Interviewer: What is the target, and where is the site?

Designer: It is an MqsR family toxin from a type II toxin-antitoxin system of Pseudomonadota. The site spans helices, strands and loops, mixing acidic side chains with hydrophobic patches. Every structure and binding effect we discuss is computed, not measured in a laboratory.

Interviewer: The target sequence is: MPVKRTPHHDLKAIQAKFADVDTLEITSKAARDAQKIGYSLEDIVDVVQALEPGDFIKSETAHNPPNHRLWHDTYNIPCDGLWLYLKFAGETLIDVVLTSFKEV

The starting binder, a nanobody numbered sequentially along its chain, is: EVQLVESGGGLVQPGGSLRLSCAASGFDFPLYWMHWVRQAPGKGLEWIGRISYGGSTLYAPSLKSLVTISRDNSKNTLYLQMNSLRAEDTATYYCVRRTIGSPGFGSAHWGQGTTVTVSS

Co-folded model of the target and the binder:
């Protein structure tokens, strides 16, 4: 089960790809979870832009179903009294999507 | 109780520079994102920019080259550096902390403001 201590998806490249609401690729579940804690799509973009290398937690390949080409990069970032959990999933930068945006 | 107290405003000549401060208390300042907002006389609110917990900044495009936001977490203090000031920068300047789960800044925590006047 591959796990990395460095991001699989380059953070600056993620930030460039998801620079505004029109370019944000996000799952319906992640968007709904963010809305439940008061984060609009514009707020989500802002949080993504504020991520730093030190916010990175881990990178793992997908488990269910197993897929050694599909990498999940997990970040935790404090914002306005919450610790936020963000996860980016994809094989490459072309298909990467924000699949989690919720409170830790 | 959350408190935000701005200071450093005053009269400054066009082309001048000014540094504003915001003293924060009543919350764990290092873990919060902070914003600067201004209001010119008779005008609406204008967002200047924000700084994340870790120091990442974002500015309004029209102000990006003129302002710098910084923070000193050891002093629970937020700063706004303004350069090349013009008459249109005359305004009351507020530091703002967002309220969790509320849209916009209408329900945020605001300081009392500090007034900057840019005049010859």
């Amino acid at each position: 089960m591959p796990v990395k201590r460095t991001p699989h998806h380059d953070l600056k490249a993620i930030q460039a790809k998801f620079a505004d609401v029109d370019t944000l690729e996000i799952t319906s579940k992640a968007a709904r979870d963010a809305q439940k804690i008061g984060y609009s799509l514009e707020d989500i973009v802002d949080v993504v832009q504020a991520l730093e290398p030190g916010d990175f937690i881990k990178s793992e390949t997908a488990h269910n179903p197993p897929n050694h080409r599909l990498w999940h990069d997990t970040y935790n970032i404090p914002c306005d009294g919450l610790w936020l959990y963000l996860k980016f999933a994809g094989e490459t930068l072309i298909d990467v999507v924000l699949t989690s945006f919720k409170e830790v | 109780e959350v408190q935000l107290v701005e200071s450093g405003g005053g009269l400054v000549q066009p082309g001048g520079s000014l540094r504003l401060s915001c003293a924060a208390s009543g919350f764990d300042f290092p873990l919060y994102w902070m914003h600067w907002v201004r209001q010119a006389p008779g005008k609406g609110l204008e967002w200047i920019g924000r700084i994340s917990y870790g120091g990442s900044t974002l500015y309004a495009p029209s102000l990006k080259s003129l302002v710098t936001i910084s923070r000193d977490n050891s002093k629970n203090t937020l700063y706004l550096q303004m350069n090349s000031l013009r008459a249109e920068d005359t305004a009351t300047y507020y530091c703002v902390r967002r309220t969790i789960g509320s849209p916009g800044f209408g329900s945020a925590h605001w300081g009392q403001g500090t007034t900057v006047t840019v005049s010859s």

How do they meet?

Designer: In the binder's CDR1, L31 rests on target P78, and Y32 on D80 and G81. W33 lies against target D46, V47, A50 and C79 and hydrogen-bonds to the P78 backbone. In CDR2, R50 forms a salt bridge with target D46, Y53 meets D55, I77 and P78, and S56 touches A50. In CDR3, R98 pairs with target D43, and I100 leans on D80. Each step is compared with the parent, the best design so far.

Interviewer: What does the substitution Y53M do?

Designer: It is predicted to impair binding. Tyrosine hydrogen-bonds to target D55 and lies against I77 and P78, whereas methionine only grazes D46 in a changed pose. The ring and hydroxyl probably help position the binder.

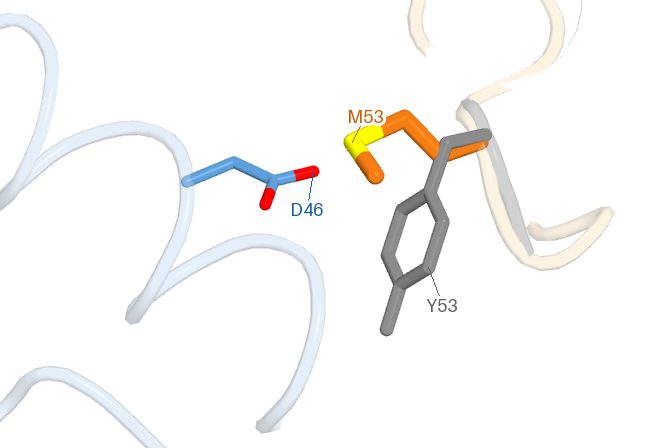
Y53M near target D46, with the old binder laid onto the new pose, the old side chain gray, the new orange and target residues blue. Throughout, dashed lines are the polar contacts of just the one model drawn; the text counts only contacts that most of the models share.

Interviewer: And L31H/R50K/Y53W?

Designer: That is a far poorer predicted binder, with no reliable placement on the target. The substitutions alter the residues meeting target P78, D46 and D55 all at once, so none can be blamed alone.

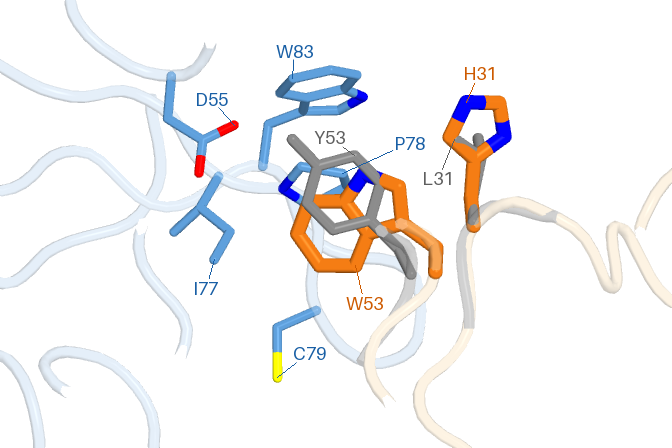
Y53W and L31H laid onto the parent's pose, with target D55, I77, P78, C79 and W83.

Interviewer: What about T99G, in CDR3?

Designer: It is about level with the parent by the score and is not kept. Threonine has no lasting target contact and glycine merely brushes target D80, so little changes at the interface.

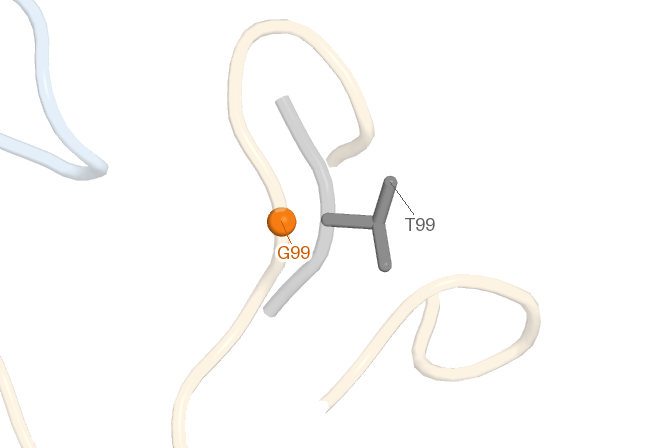
T99G, with no target residue close enough to draw.

Interviewer: How does L31M fare?

Designer: Predicted binding is essentially unchanged, so leucine stays. The longer, flexible methionine keeps target P78 and also reaches W83, but that added contact brings no clear benefit here.

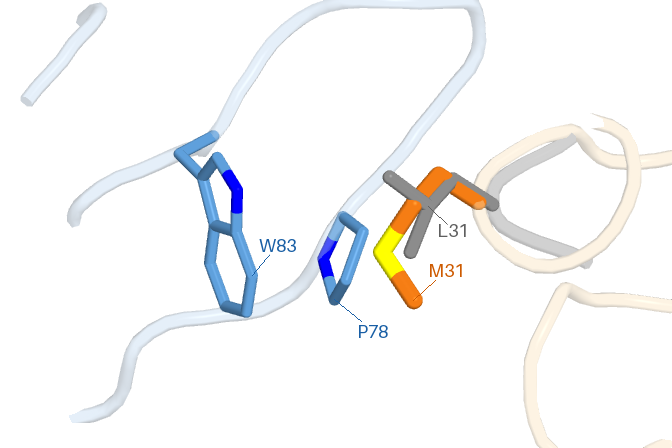
L31M beside target P78 and W83.

Interviewer: What happens with Y32H/R50L/R98N?

Designer: It is predicted to impair binding severely, and no dependable pose emerges. The arginines that pair with target D46 and D43 are gone, and the ring against D80 and G81 shrinks. Losing positive charge at an acidic site is a plausible cause, though the substitutions are not separated.

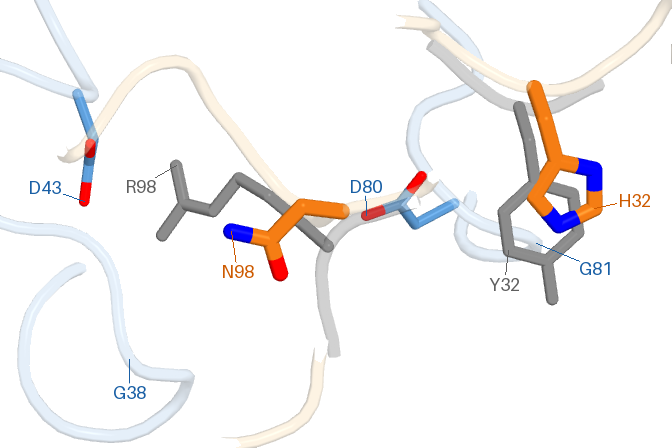
Y32H and R98N with target G38, D43, D80 and G81.

Interviewer: What does I100P do?

Designer: It gives a comparable predicted binder, and the parent stays. Isoleucine leans on target D80, while proline meets both D80 and L82. A compact nonpolar ring seems an adequate stand-in at this CDR3 position.

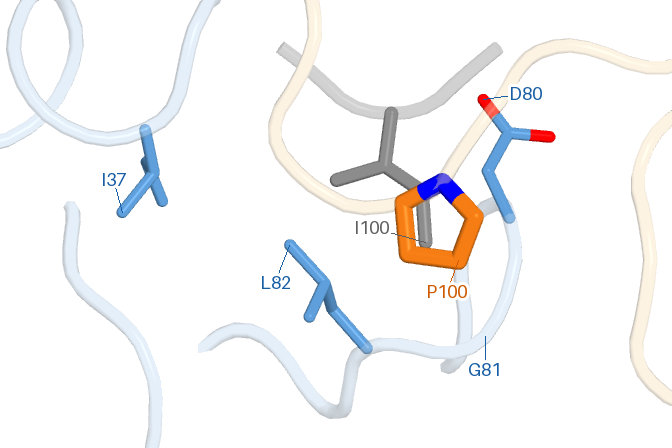
I100P with target I37, D80, G81 and L82.

Interviewer: And Y32H/W33T/G101T?

Designer: This variant is far inferior by the score, and its placement is uncertain. Threonine is probably too small to span target helix and strand as W33 does. However, binder Y32 changes too, as does G101, which skims target I37 and G38 in the parent.

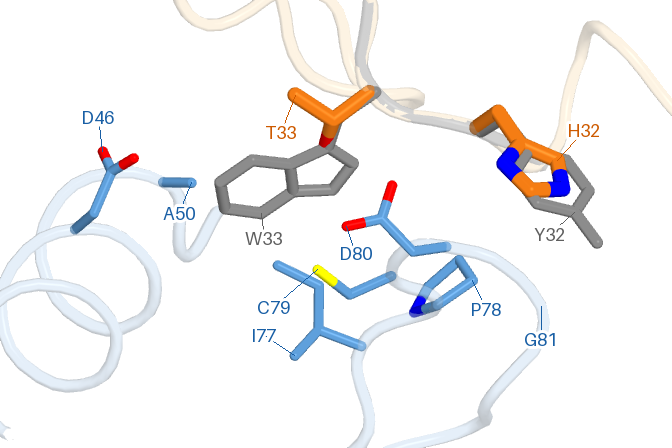
W33T and Y32H laid onto the parent's pose, with target residues including D46, A50, P78 and D80.

Interviewer: What of Y32T/W33V/G55E?

Designer: It is a much poorer predicted binder, without a convincing pose. Small branched side chains replace two CDR1 aromatics, plausibly leaving the target surface from D46 across to G81 poorly covered. The effect of G55E, near target E52, cannot be read from this combination.

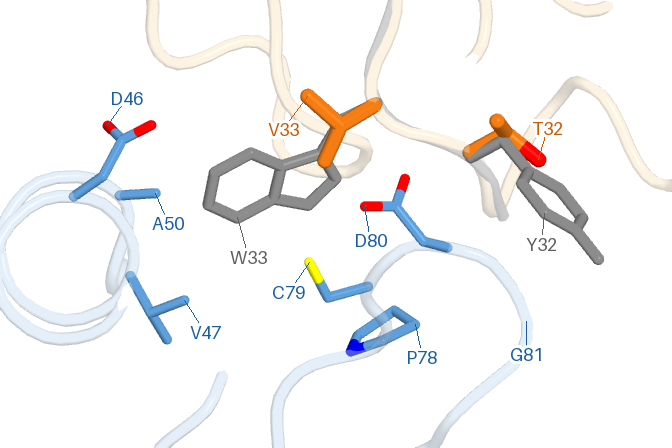
W33V and Y32T laid onto the parent's pose, with target residues including D46, V47, C79 and G81.

Interviewer: How about W33Y/R50M/G54K?

Designer: Binding is predicted to be greatly impaired, again with no trustworthy pose. Tyrosine is aromatic but lacks tryptophan's shape, methionine cannot form a salt bridge with target D46, and lysine adds bulk where glycine skims target E52. Any of these could contribute.

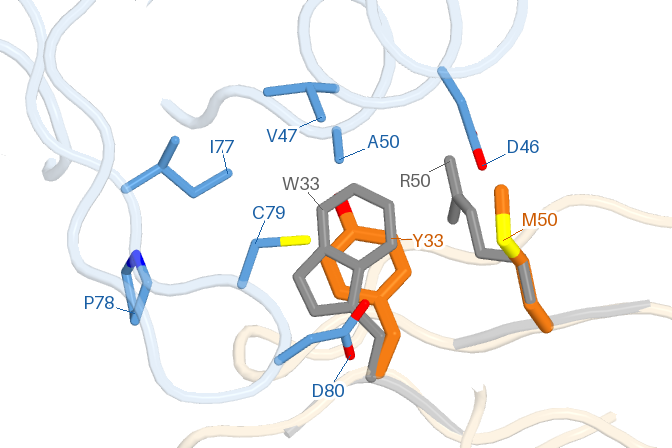
W33Y and R50M laid onto the parent's pose, with target residues including D46, V47, A50 and P78.

Interviewer: What does G55E do alone?

Designer: It is predicted to improve binding, and this variant becomes the parent. Glycine only grazes target E52, whereas the new CDR2 residue hydrogen-bonds to it through its backbone. Other bonds appear too: the backbone of binder S56 engages target E52, and the backbones of binder L31 and W33 engage target D80. Two glutamates would ordinarily repel, so the gain probably reflects how the loops settle rather than charge pairing. It also suggests that the CDR1 substitutions are the trouble in Y32T/W33V/G55E.

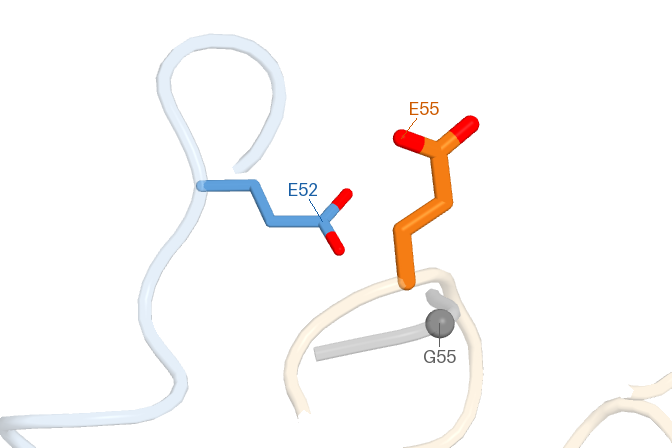
G55E beside target E52.

Interviewer: On that parent, how does G101Q fare?

Designer: It is inferior by the score. Glycine lightly touches target G38, while glutamine finds no stable partner, and binder S56 loses its backbone bond to target E52. Glycine may allow a CDR3 shape that a larger residue disturbs.

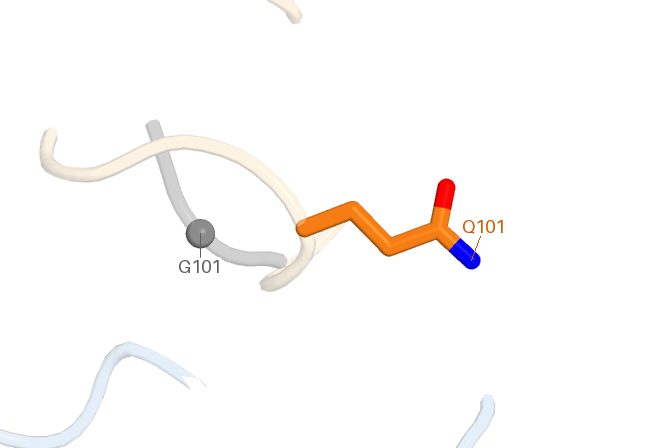
G101Q, with the old binder laid onto the new pose and no target residue close enough to draw.

Interviewer: And T99G in this background?

Designer: Once more it leaves predicted binding about the same and is not kept. Glycine brushes target D80, where threonine has no lasting contact, and binder L31 reaches target W83. Meanwhile, the backbone bonds from binder W33 to target D80 and from binder S56 to target E52 disappear. The gains and losses may offset each other.

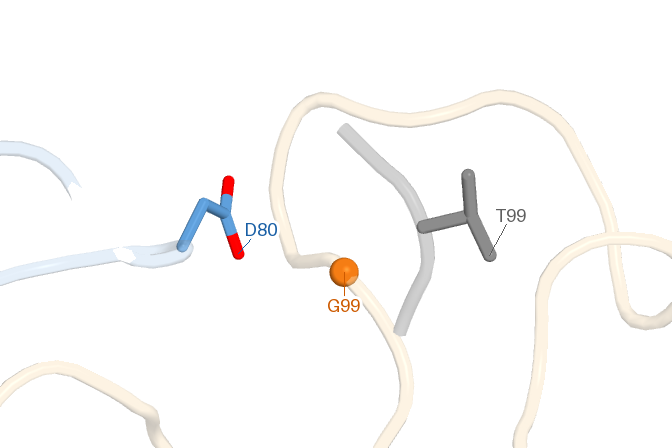
T99G near target D80.

Interviewer: What about L31T?

Designer: The score puts it roughly even with the parent, which stays. Threonine still rests on target P78, although this position's backbone bond to D80 goes, as does the bond from binder S56 to target E52. Neither bond seems essential.

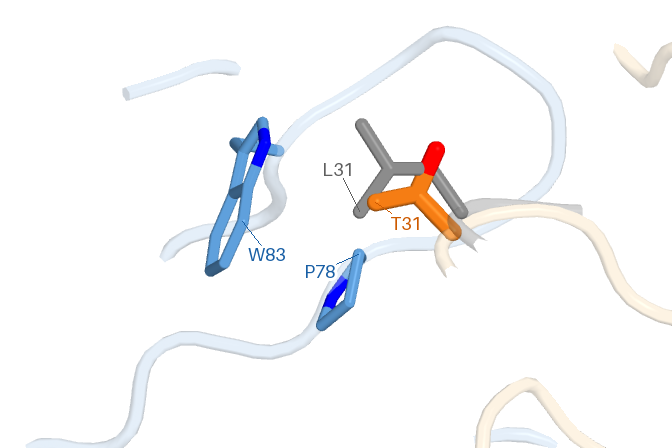
L31T with target P78 and W83.

Interviewer: What happens with I100N?

Designer: That step gives a poorer predicted binder. In this parent, isoleucine sits against target D80 and L82, while asparagine only skims those two, I37 and Y39. Binder L31, E55 and N-terminal neighbours aside, the direct change is looser packing, and backbone bonds from binder L31, E55 and S56 to the target also vanish. Since proline is tolerated earlier, the position appears to prefer a nonpolar side chain.

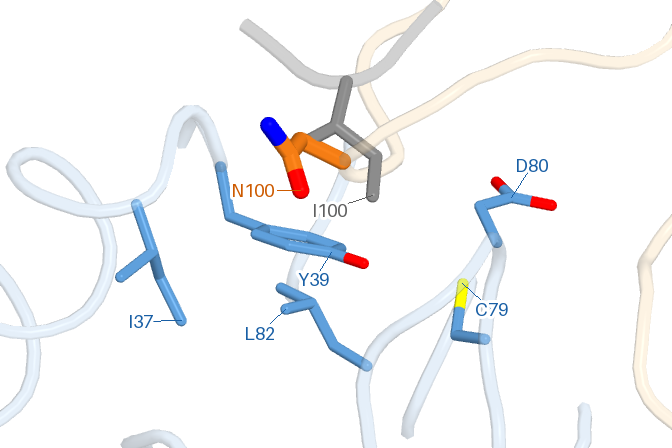
I100N with target I37, Y39, C79, D80 and L82.

Interviewer: And R50Y?

Designer: It is predicted to impair binding sharply. Tyrosine lies against target D46 but cannot replace the salt bridge, and binder L31 and S56 lose their backbone bonds to target D80 and E52. This single substitution suggests that D46 needs a charged partner, and that contact alone is not enough.

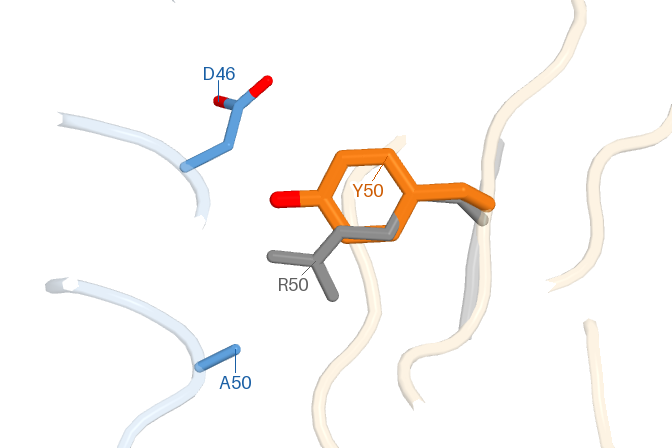
R50Y with target D46 and A50.

Interviewer: How does L31M/S56N/A108D fare?

Designer: It is a better predicted binder, and all three substitutions pass into the parent. Methionine keeps leucine's contacts with target P78 and D80, adds packing against G81 and W83, and gains a backbone bond to G81. Asparagine, like serine, bonds to the target Q49 backbone and touches A50, but drops the bond to E52. Position 108 in CDR3 has no lasting target contact before or after.

There are losses as well: binder R98 lets go of target D43, and binder I100 of D80 and L82. The wider reach of M31 is a tempting explanation, but L31M alone is neutral in the starting design, so no single substitution can take the credit.

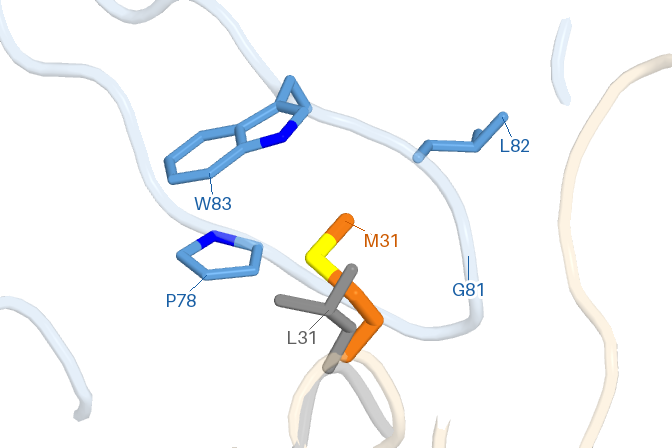
L31M with target P78, G81, L82 and W83.

Interviewer: What does M31Y do?

Designer: By the score it is far inferior. Tyrosine retains target P78 and W83 but loses the packing against G81 and the backbone bonds to D80 and G81. A bulky, rigid ring probably holds CDR1 away from this target loop, whereas leucine, threonine and methionine can be accommodated.

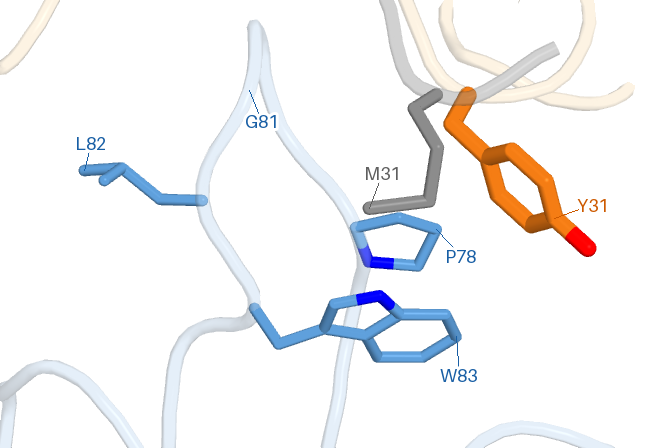
M31Y with target P78, G81, L82 and W83.

Interviewer: What about M34F, also in CDR1?

Designer: It is superior by the score and becomes the parent. Neither side chain has a stable target contact, so direct contacts do not explain the gain. Binder M31 now reaches target L82 and binder I100 regains D80, while binder W33 loses its backbone bond to D80. Phenylalanine may alter packing within the nanobody and so adjust its loops.

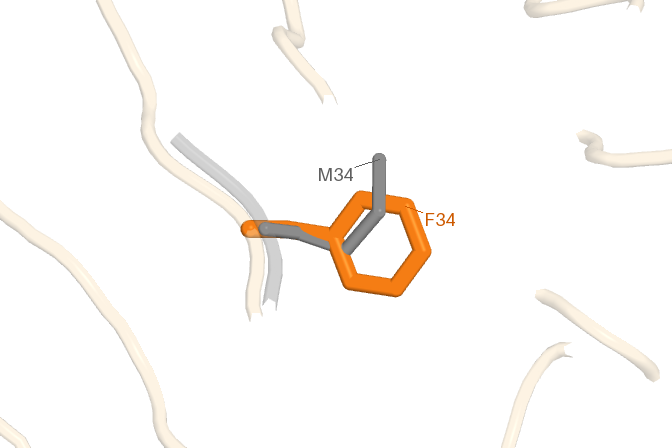
M34F, with no target residue close enough to draw.

Interviewer: And Y32F/F34M/T99N?

Designer: That combination is predicted to impair binding. Phenylalanine at 32 covers target D80 and G81 as tyrosine does, and positions 34 and 99 still have no lasting target contact. Binder M31 loses target L82, and binder W33 regains its backbone bond to D80, reversing two changes seen with M34F. Undoing that substitution is therefore a likely contributor, though the other two may matter.

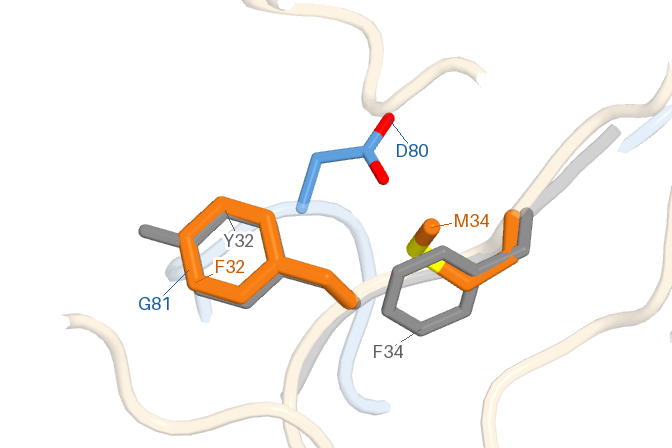
Y32F and F34M with target D80 and G81.

Interviewer: Which design is best overall?

Designer: The one carrying L31M/M34F/G55E/S56N/A108D. It is a far better predicted binder than the start, with a confidently modelled interface. In that model, binder R98 forms salt bridges with target D43 and D80, and binder I100 lies against G38, Y39, D80 and L82.

Its sequence is: EVQLVESGGGLVQPGGSLRLSCAASGFDFPMYWFHWVRQAPGKGLEWIGRISYGENTLYAPSLKSLVTISRDNSKNTLYLQMNSLRAEDTATYYCVRRTIGSPGFGSDHWGQGTTVTVSS

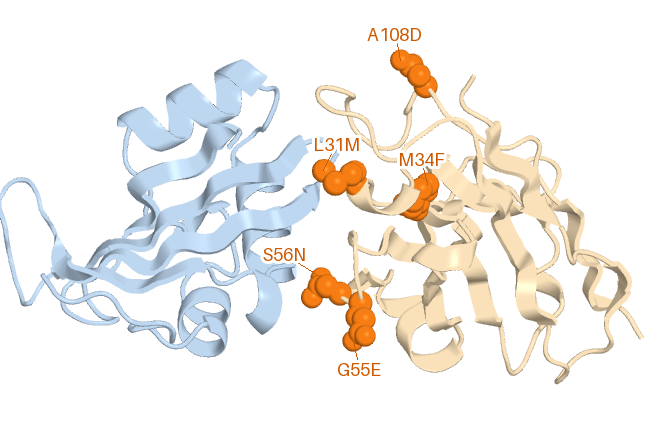
The whole final complex, with the target pale blue, the binder pale orange and the side chains that differ from the start as orange spheres.

Interviewer: So what does this target want from a binder?

Designer: The predictions favor an aromatic core with arginines facing the target's aspartates. Binder W33 bridges helix and strand, Y53 meets target D55, I77 and P78, and a ring at 32 covers D80 and G81. Binder R50 pairs with target D46, and R98 with D43 and D80. Single substitutions support R50 and Y53, while the case for Y32, W33 and R98 rests on contacts and combined changes.

Around that core, they favor a flexible side chain such as methionine at binder position 31, a nonpolar one at 100 and glycine at 101. Glutamate at 55 and phenylalanine at 34 are predicted to help, probably through loop shape, while N56 and D108 are supported only together with M31. They argue against removing the charge at 50, replacing the tyrosine at 53 with methionine, shrinking the CDR1 aromatics together, or placing a bulky ring at 31 or an amide at 100.